# Nanobody substitutions against the serine-protein kinase RsbW

The target was the serine-protein kinase RsbW from Verrucomicrobiota.

Target sequence: MKKQTVEFSSHTANLALMRNCVRKFLNSYPFSERERLLMVLGVDEACTNVIRYAYRLRDDQFISLHLEGLRKCVRLRVRDYGEQVLPNQMKGRSHDMIKPGGLGLFLIRNAFDEVDYVHKRRGTELVLTKNLGS

Starting nanobody, numbered sequentially along the chain: QVQLQESGGGLVQAGGSLRLSCAASGTVEGIILMGWYRQAPGKERELVAGITSDGIRDYADSVKSRFTISRDNAKNTVYLQMNSLKPEDTAVYYCAAYGATPRPSRYWGQGTQVTVSS

Folding the sequences together gives this model.
Amino acid sequence: MKKQTVEFSSHTANLALMRNCVRKFLNSYPFSERERLLMVLGVDEACTNVIRYAYRLRDDQFISLHLEGLRKCVRLRVRDYGEQVLPNQMKGRSHDMIKPGGLGLFLIRNAFDEVDYVHKRRGTELVLTKNLGS
Amino acid sequence: QVQLQESGGGLVQAGGSLRLSCAASGTVEGIILMGWYRQAPGKERELVAGITSDGIRDYADSVKSRFTISRDNAKNTVYLQMNSLKPEDTAVYYCAAYGATPRPSRYWGQGTQVTVSS
């Protein structure tokens, strides 16, 4: 099975646990050490932004991390159930709800080949894809 | 601990150029990317440009053809060359860095004012 789900409370102490889970998952794939480091840090930044902005530093909420190995890529999903910002008056079709900060977004974009924020009925799912062998 | 020091801000006429510098000192070995933010009066802080330690660059759409970020690895310094400046570029510009070791940390400079007069 090429799927793993990890749930943890929105307490910042759990970020170290999350980093270890992502690192272990990525060690099964032929990424360079730099690629793995950037992906771990990108997910760390994403989870930190969920805690700070979607959950407003509440530590009793949940973050779900879904890790999936596919034939040509890995896909990591960060799921939150926090505040969404987008009322209908925002005109774009972009997924611009809870985003990492500017340099954090640059980190995530540098770490992953595709970055998608998916609006859910409650909360947001950040979908991160890294191609194998590209 | 990393310290960031900006320089190069000032007053310039529209159409002119400025070059900002940000020197990093302290435990700089863990820095994996650096960049520039700006914050105009009454607006949210926004990323302007970023550069990784191995030279990959990214820019905000609003500045992409006019600004260039570069890095001098020997000096742990990043530069922002700002050409064809417009009044809307008026802001406080902040240097930022993201360090990976010993743990993920974000660092900020004090900011430098850039004012573009019409």

All structures were computer models, and all effects on binding were predicted from them rather than measured.

## CDR2 and nearby loop positions

With L33M+S53N+D54S+D58F, predicted binding weakened sharply relative to the starting design. Originally, binder Leu33 in CDR1 lay against target Leu103 and Leu107. In CDR2, Ser53 grazed target Arg34, Asp54 formed a salt bridge with that arginine, and Asp58 rested on target Phe106. The variant could not be placed reliably on the target, so its contacts were unknown. Removing the charge opposite Arg34 was a plausible cost, but the four substitutions could not be separated. The starting design remained the parent, meaning the best design so far, on which each new variant was built.

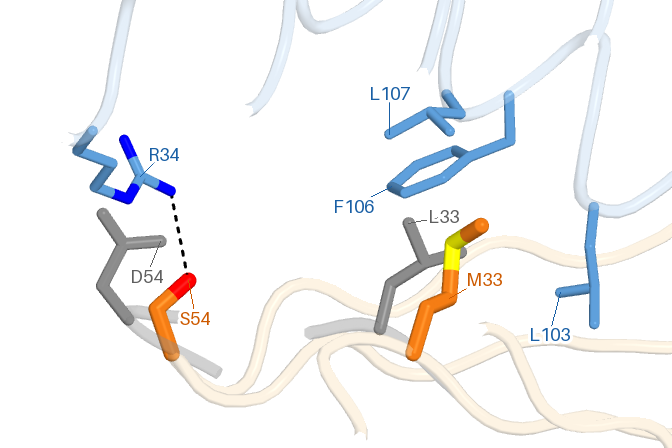
L33M and D54S with target Arg34, Leu103, Phe106 and Leu107, showing old side chains in gray, new ones in orange and target residues in blue. These views use one predicted model apiece and draw its polar contacts as dashes; the description keeps to bonds found in a majority of the models.

The S105G variant was predicted to bind about as well as the parent. Neither serine nor glycine at this CDR3 position made a lasting contact with the target, which suggested that the side chain contributed little. Elsewhere, binder Ile32 and Ala100 gained contact with target Leu41, and binder Pro104 with target Asp44, without evident benefit. The substitution was not kept.

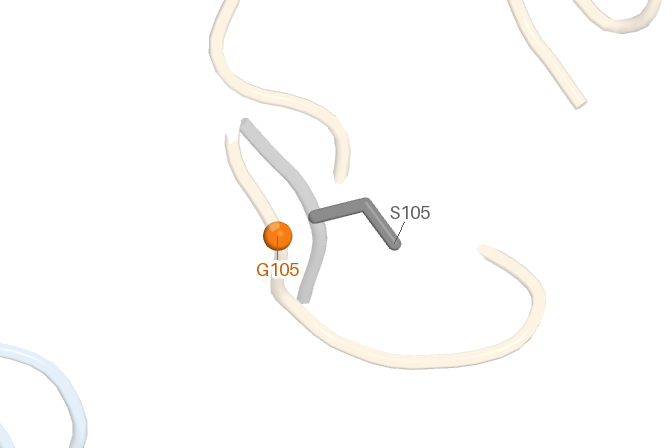
S105G, with no target residue near enough to be drawn.

S53D left the binder's modelled hold on the target tighter than the parent's. Where the serine had only brushed target Arg34, the aspartate formed a salt bridge, joining the one from binder Asp54. Arginine spreads its positive charge over a broad guanidinium group that can engage neighbouring carboxylates, and this probably explained the gain. Binder Ile32, Ala100 and Pro104 picked up the same contacts as in the S105G variant, where they had not helped. The S53D variant became the parent.

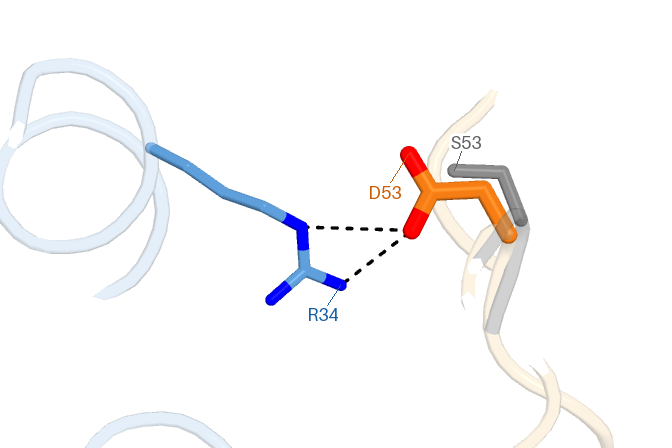
S53D with target Arg34.

## CDR1 and CDR3 along the target's helices

With A100L, computed binding weakened. Binder Ala100 in CDR3 sat against target Leu37 and Leu41, and the leucine touched the same residues, so the contacts alone did not explain the loss. A larger hydrophobic side chain might seem to suit such a patch, but it reached no new partner and may have crowded the loop. Alanine was retained.

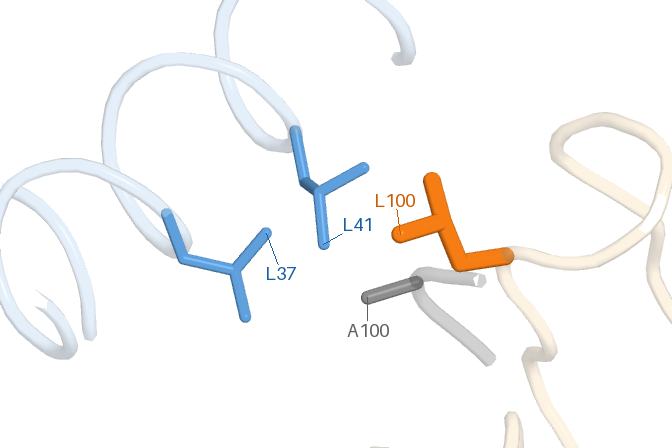
A100L with target Leu37 and Leu41.

The D53Y+R57L+A100K+R103H variant was expected to bind far less avidly than the parent. It replaced the aspartate paired with target Arg34 and the alanine against target Leu37 and Leu41. The other two binder residues had been peripheral, with Arg57 skimming target Phe106 and Arg103 skimming target Arg19. No dependable binding geometry emerged. Losing a salt bridge and putting a long, charged lysine beside leucines were both plausible penalties, although neither was isolated. The parent was unchanged.

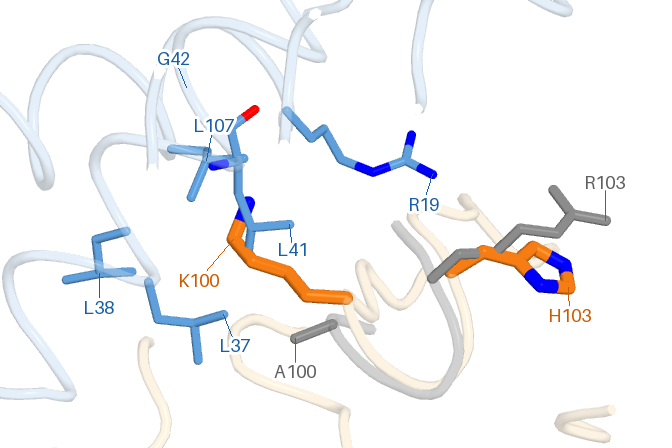
A100K and R103H, overlaid on the parent's pose, with target residues including Arg19, Leu37, Leu38 and Leu41.

I32V+L33I+P104S+R106S loosened the predicted hold on the target. In CDR1, Val32 touched target Leu37, Leu38 and Leu41, where Ile32 had met only Leu41, and Ile33 preserved the packing of Leu33 against target Leu103, Phe106 and Leu107. In CDR3, Pro104 had rested on target Arg19, Leu41 and Asp44, whereas Ser104 kept only Asp44, adding a hydrogen bond to it. Binder Arg106 had formed a salt bridge with target Glu45 while lying near the like-charged target Arg52, and Ser106 had no stable partner. Binder Ala100 also lost target Leu37. The CDR3 losses may have outweighed the wider CDR1 contact, and the set was dropped.

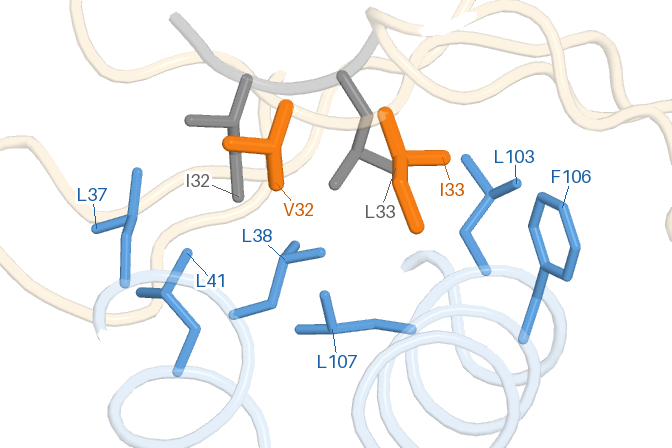
L33I and I32V with target Leu37, Leu38, Leu41, Leu103, Phe106 and Leu107.

With L33V, predicted binding held steady. The shorter valine still reached target Leu103, Phe106 and Leu107, suggesting that this hydrophobic patch did not need the full length of leucine. Nearby contacts shifted: binder Ile32 moved from target Leu41 to Leu38, binder Thr101 met target Leu37, and binder Ala100 lost both Leu37 and Leu41. The parent kept Leu33.

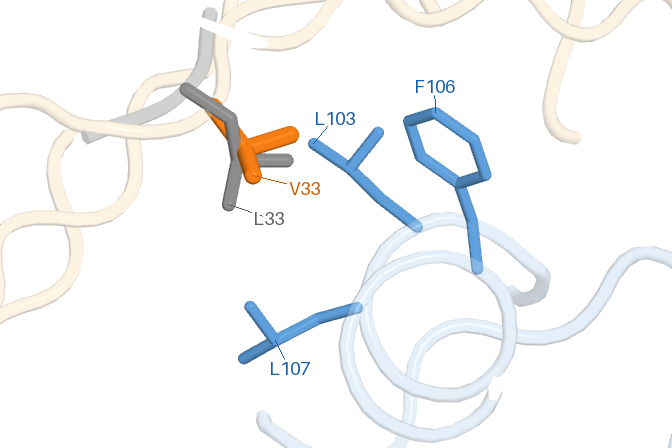
L33V with target Leu103, Phe106 and Leu107.

## Polar and nonpolar contacts across the three loops

The D54G variant was predicted to bind less avidly than the parent. Binder Asp54 had formed a salt bridge with target Arg34, and glycine made no persistent contact in its place. Binder Pro104 also lost touch with target Asp44. Because Asp53 was still present, the result suggested that it could not stand in for its neighbour and that both carboxylates were useful. Asp54 stayed.

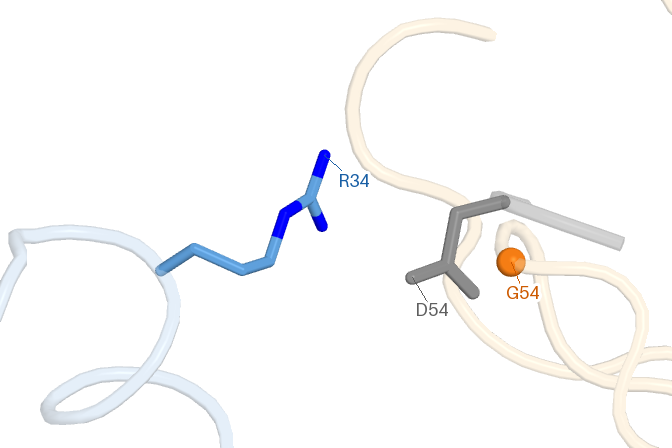
D54G with target Arg34.

G30D+L33V+A100L+R103P left the modelled hold looser than the parent's. Binder position 30 had no steady partner as glycine or aspartate, and Pro103 only grazed target Arg19, as Arg103 had. Val33 kept target Leu103 and Phe106 but lost Leu107. Leu100 lay on target Leu37 and Leu38, where the alanine had met Leu37 and Leu41. Binder Ile32 also lost target Leu41, and binder Pro104 lost target Asp44. Since A100L had been unfavorable alone and L33V neutral, Leu100 was a reasonable suspect, though the other two substitutions had not been tested singly. None was carried forward.

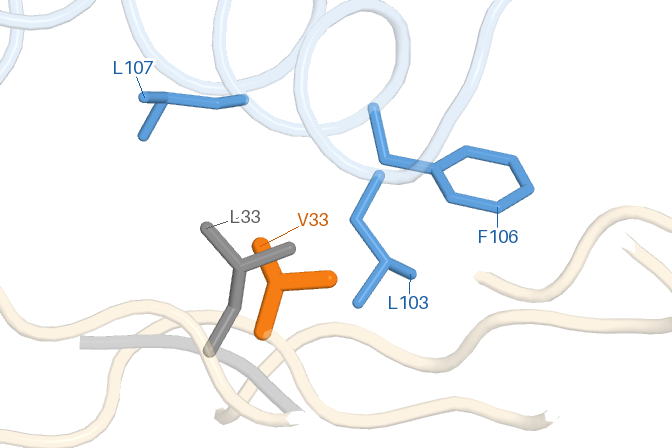
L33V with target Leu103, Phe106 and Leu107.

With Y98N, computed binding fell steeply. In the parent, binder Tyr98 in CDR3 packed against target Glu45 and Leu107 and hydrogen-bonded to Glu45. The asparagine variant gave no trustworthy model of the complex. Tyrosine combines a broad ring with a polar tip, which suited a site where a leucine adjoined a glutamate. Asparagine can form hydrogen bonds but probably lacked the reach and the packing surface. Tyr98 was kept.

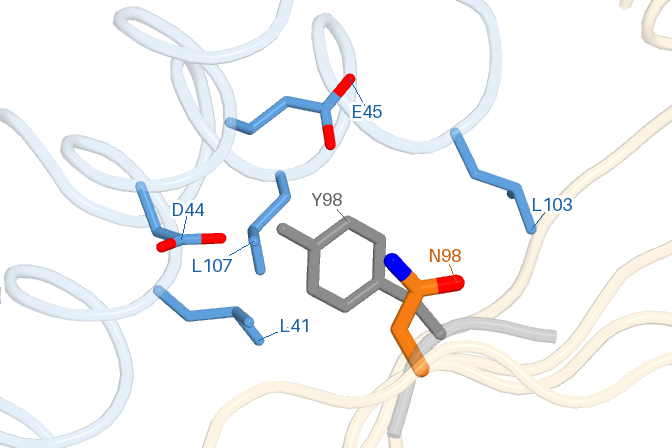
Y98N with target Leu41, Asp44, Glu45, Leu103 and Leu107.

The E29L+G30D+I32P+L33V variant was predicted to bind far more avidly than the parent. All four substitutions lay in CDR1. Position 29 made no steady contact before or after, while Asp30 lightly touched target Leu37, which the glycine had not. Pro32 spread across target Leu37, Leu38 and Leu41, where Ile32 had reached only Leu41, and Val33 maintained the packing against target Leu103, Phe106 and Leu107. In CDR2, Thr52 gained target Asn110 and Asp53 added packing against target Arg34. In CDR3, Ala100 lost target Leu41, Pro104 lost target Asp44, and Arg103 came near the like-charged target Arg19.

Proline restricts the backbone and may have held CDR1 in a shape that fitted the target's leucines. However, Val32 had touched the same leucines in a variant predicted to bind less well, so those contacts did not account for the gain by themselves, and no variant isolated I32P. All four substitutions joined S53D in the new parent.

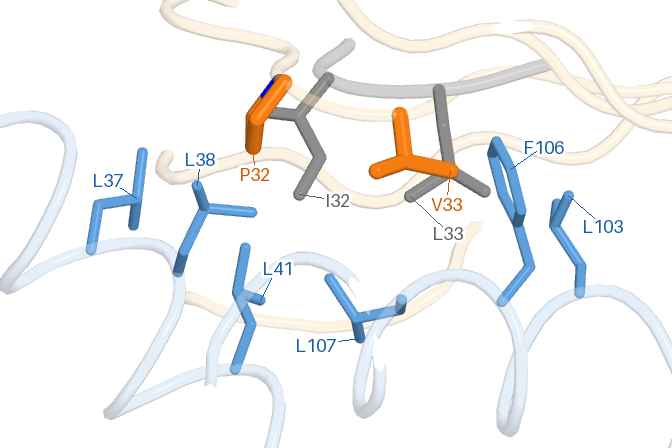
L33V and I32P with target Leu37, Leu38, Leu41, Leu103, Phe106 and Leu107.

## CDR2 and CDR3 around the target's Leu103 to Asn110 segment

R106Q loosened the predicted hold relative to this parent. Binder Arg106 now lay near target Arg52 without its earlier salt bridge to target Glu45, and the glutamine merely brushed target Leu103 and Gly104. Removing a like-charge pairing might have been expected to help, so the local contacts did not explain the result. Farther away, binder Pro32 lost target Leu37, Asp53 lost its packing against target Arg34, and Ile56 lost target Phe106, while Ala100 and Pro104 regained target Leu41 and Asp44, respectively. The binder may have settled into a less favorable position. Arg106 was retained.

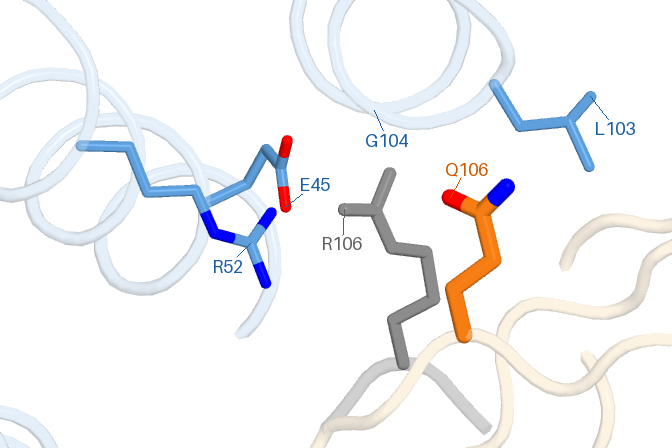
R106Q with target Glu45, Arg52, Leu103 and Gly104.

With I51Y+D54M+A100V+S105V, modelled binding weakened greatly. Binder Tyr51 only grazed target Phe106, like the isoleucine before it. Met54 lay against target Arg34, Glu35 and Leu38 but could not replace the aspartate's salt bridge. Val100 touched target Leu41 instead of Leu37, and Val105 lost the serine's faint contact with target Leu41 and Asp44. Binder Asp30 gained a salt bridge to target Arg34, and binder Ile56 took over the contact with target Asn110 that Thr52 lost. Binder Pro32 and Val33 lost target Leu38 and Leu107, respectively. The outcome agreed with the earlier costs of removing Asp54 and enlarging Ala100, without showing which substitution mattered most. The parent stood.

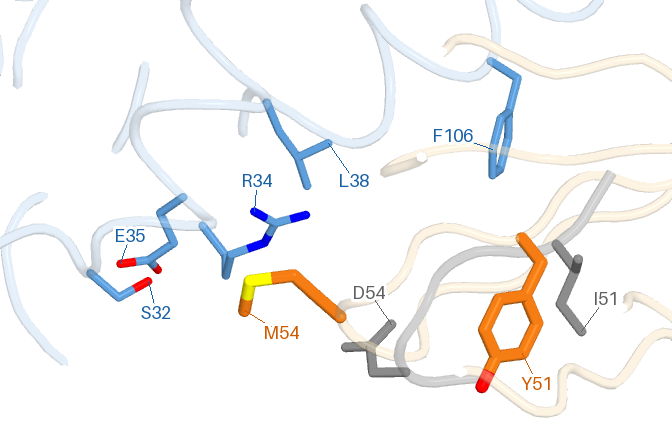
D54M and I51Y with target Ser32, Arg34, Glu35, Leu38 and Phe106.

The I56K variant was expected to bind less avidly than the parent. Binder Ile56 in CDR2 had packed against target Phe106, whereas the lysine only skimmed Phe106 and Asn110. A branched hydrocarbon probably covered the aromatic ring better than a flexible, charged side chain did. Binder Pro32 also lost target Leu37, and binder Tyr98 lost target Leu41. Binder Ala100 and Pro104 regained target Leu41 and Asp44, and binder Arg103 moved away from target Arg19, but these changes evidently did not compensate. Ile56 stayed.

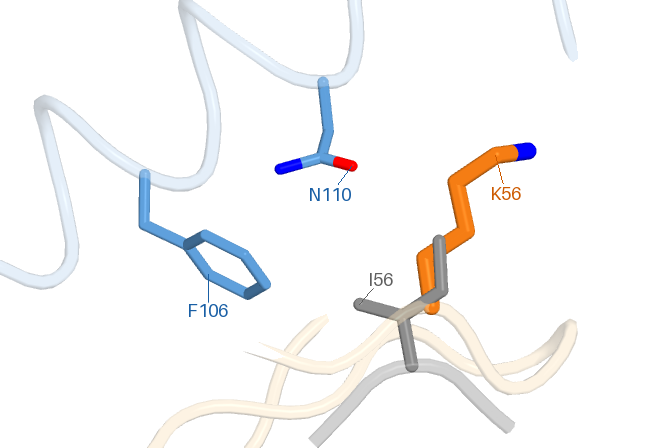
I56K with target Phe106 and Asn110.

D30P+G35R+G99A+S105Y left the computed hold far looser than the parent's. Each replaced binder residue had made only light contact: Asp30 with target Leu37, Gly35 with target Leu103, Gly99 with target Leu41, and Ser105 with target Leu41 and Asp44. The variant had no reliable bound arrangement. Small residues may have left room for the surfaces to meet, and an arginine beside target Leu103 could have added both bulk and buried charge, but this remained an inference. The set was discarded.

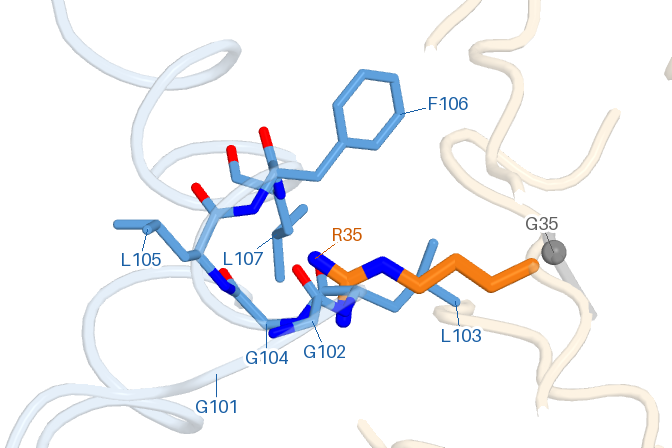
G35R, overlaid on the parent's pose, with target residues Gly101 through Leu107.

## The complex and the target's preferences

The best design carried E29L+G30D+I32P+L33V+S53D. It was predicted to bind far better than the starting nanobody, with a confidently modelled interface.

Final sequence: QVQLQESGGGLVQAGGSLRLSCAASGTVLDIPVMGWYRQAPGKERELVAGITDDGIRDYADSVKSRFTISRDNAKNTVYLQMNSLKPEDTAVYYCAAYGATPRPSRYWGQGTQVTVSS

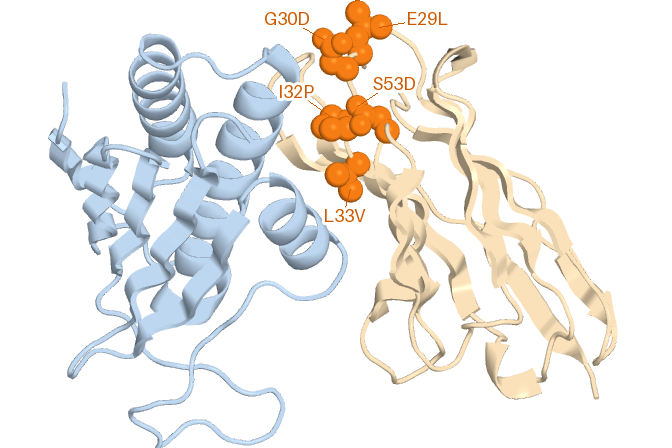
The whole final complex, with the target in pale blue, the binder in pale orange and side chains that differ from the start as orange spheres.

The predictions favored compact hydrophobic side chains against the target's nonpolar patches. Binder Pro32, Ala100 and Pro104 covered the region of target Leu37, Leu38, Val40 and Leu41, although the benefit of Pro32 was seen only as part of the CDR1 set. Leucine or valine served at binder position 33 against target Leu103, Phe106 and Leu107. Binder Ile56, flanked by Thr52 and Asp58, also lay on Phe106. The binder's framework residues Tyr37 and Leu47, never varied, packed against target Leu103, with Tyr37 hydrogen-bonding to its backbone.

Among polar contacts, the models favored aspartates at both binder positions 53 and 54, facing target Arg34. They also favored tyrosine at binder position 98, where it packed between target Leu41, Leu103 and Leu107 and hydrogen-bonded to target Glu45 and the backbone of Gly104.

The predictions argued against removing either aspartate, shrinking Tyr98, enlarging Ala100 or putting lysine at position 56. They also favored keeping binder Arg106 despite the nearby target Arg52. Bulky replacements for binder Gly35 and Ser105 warranted caution, though these were tested only alongside other substitutions.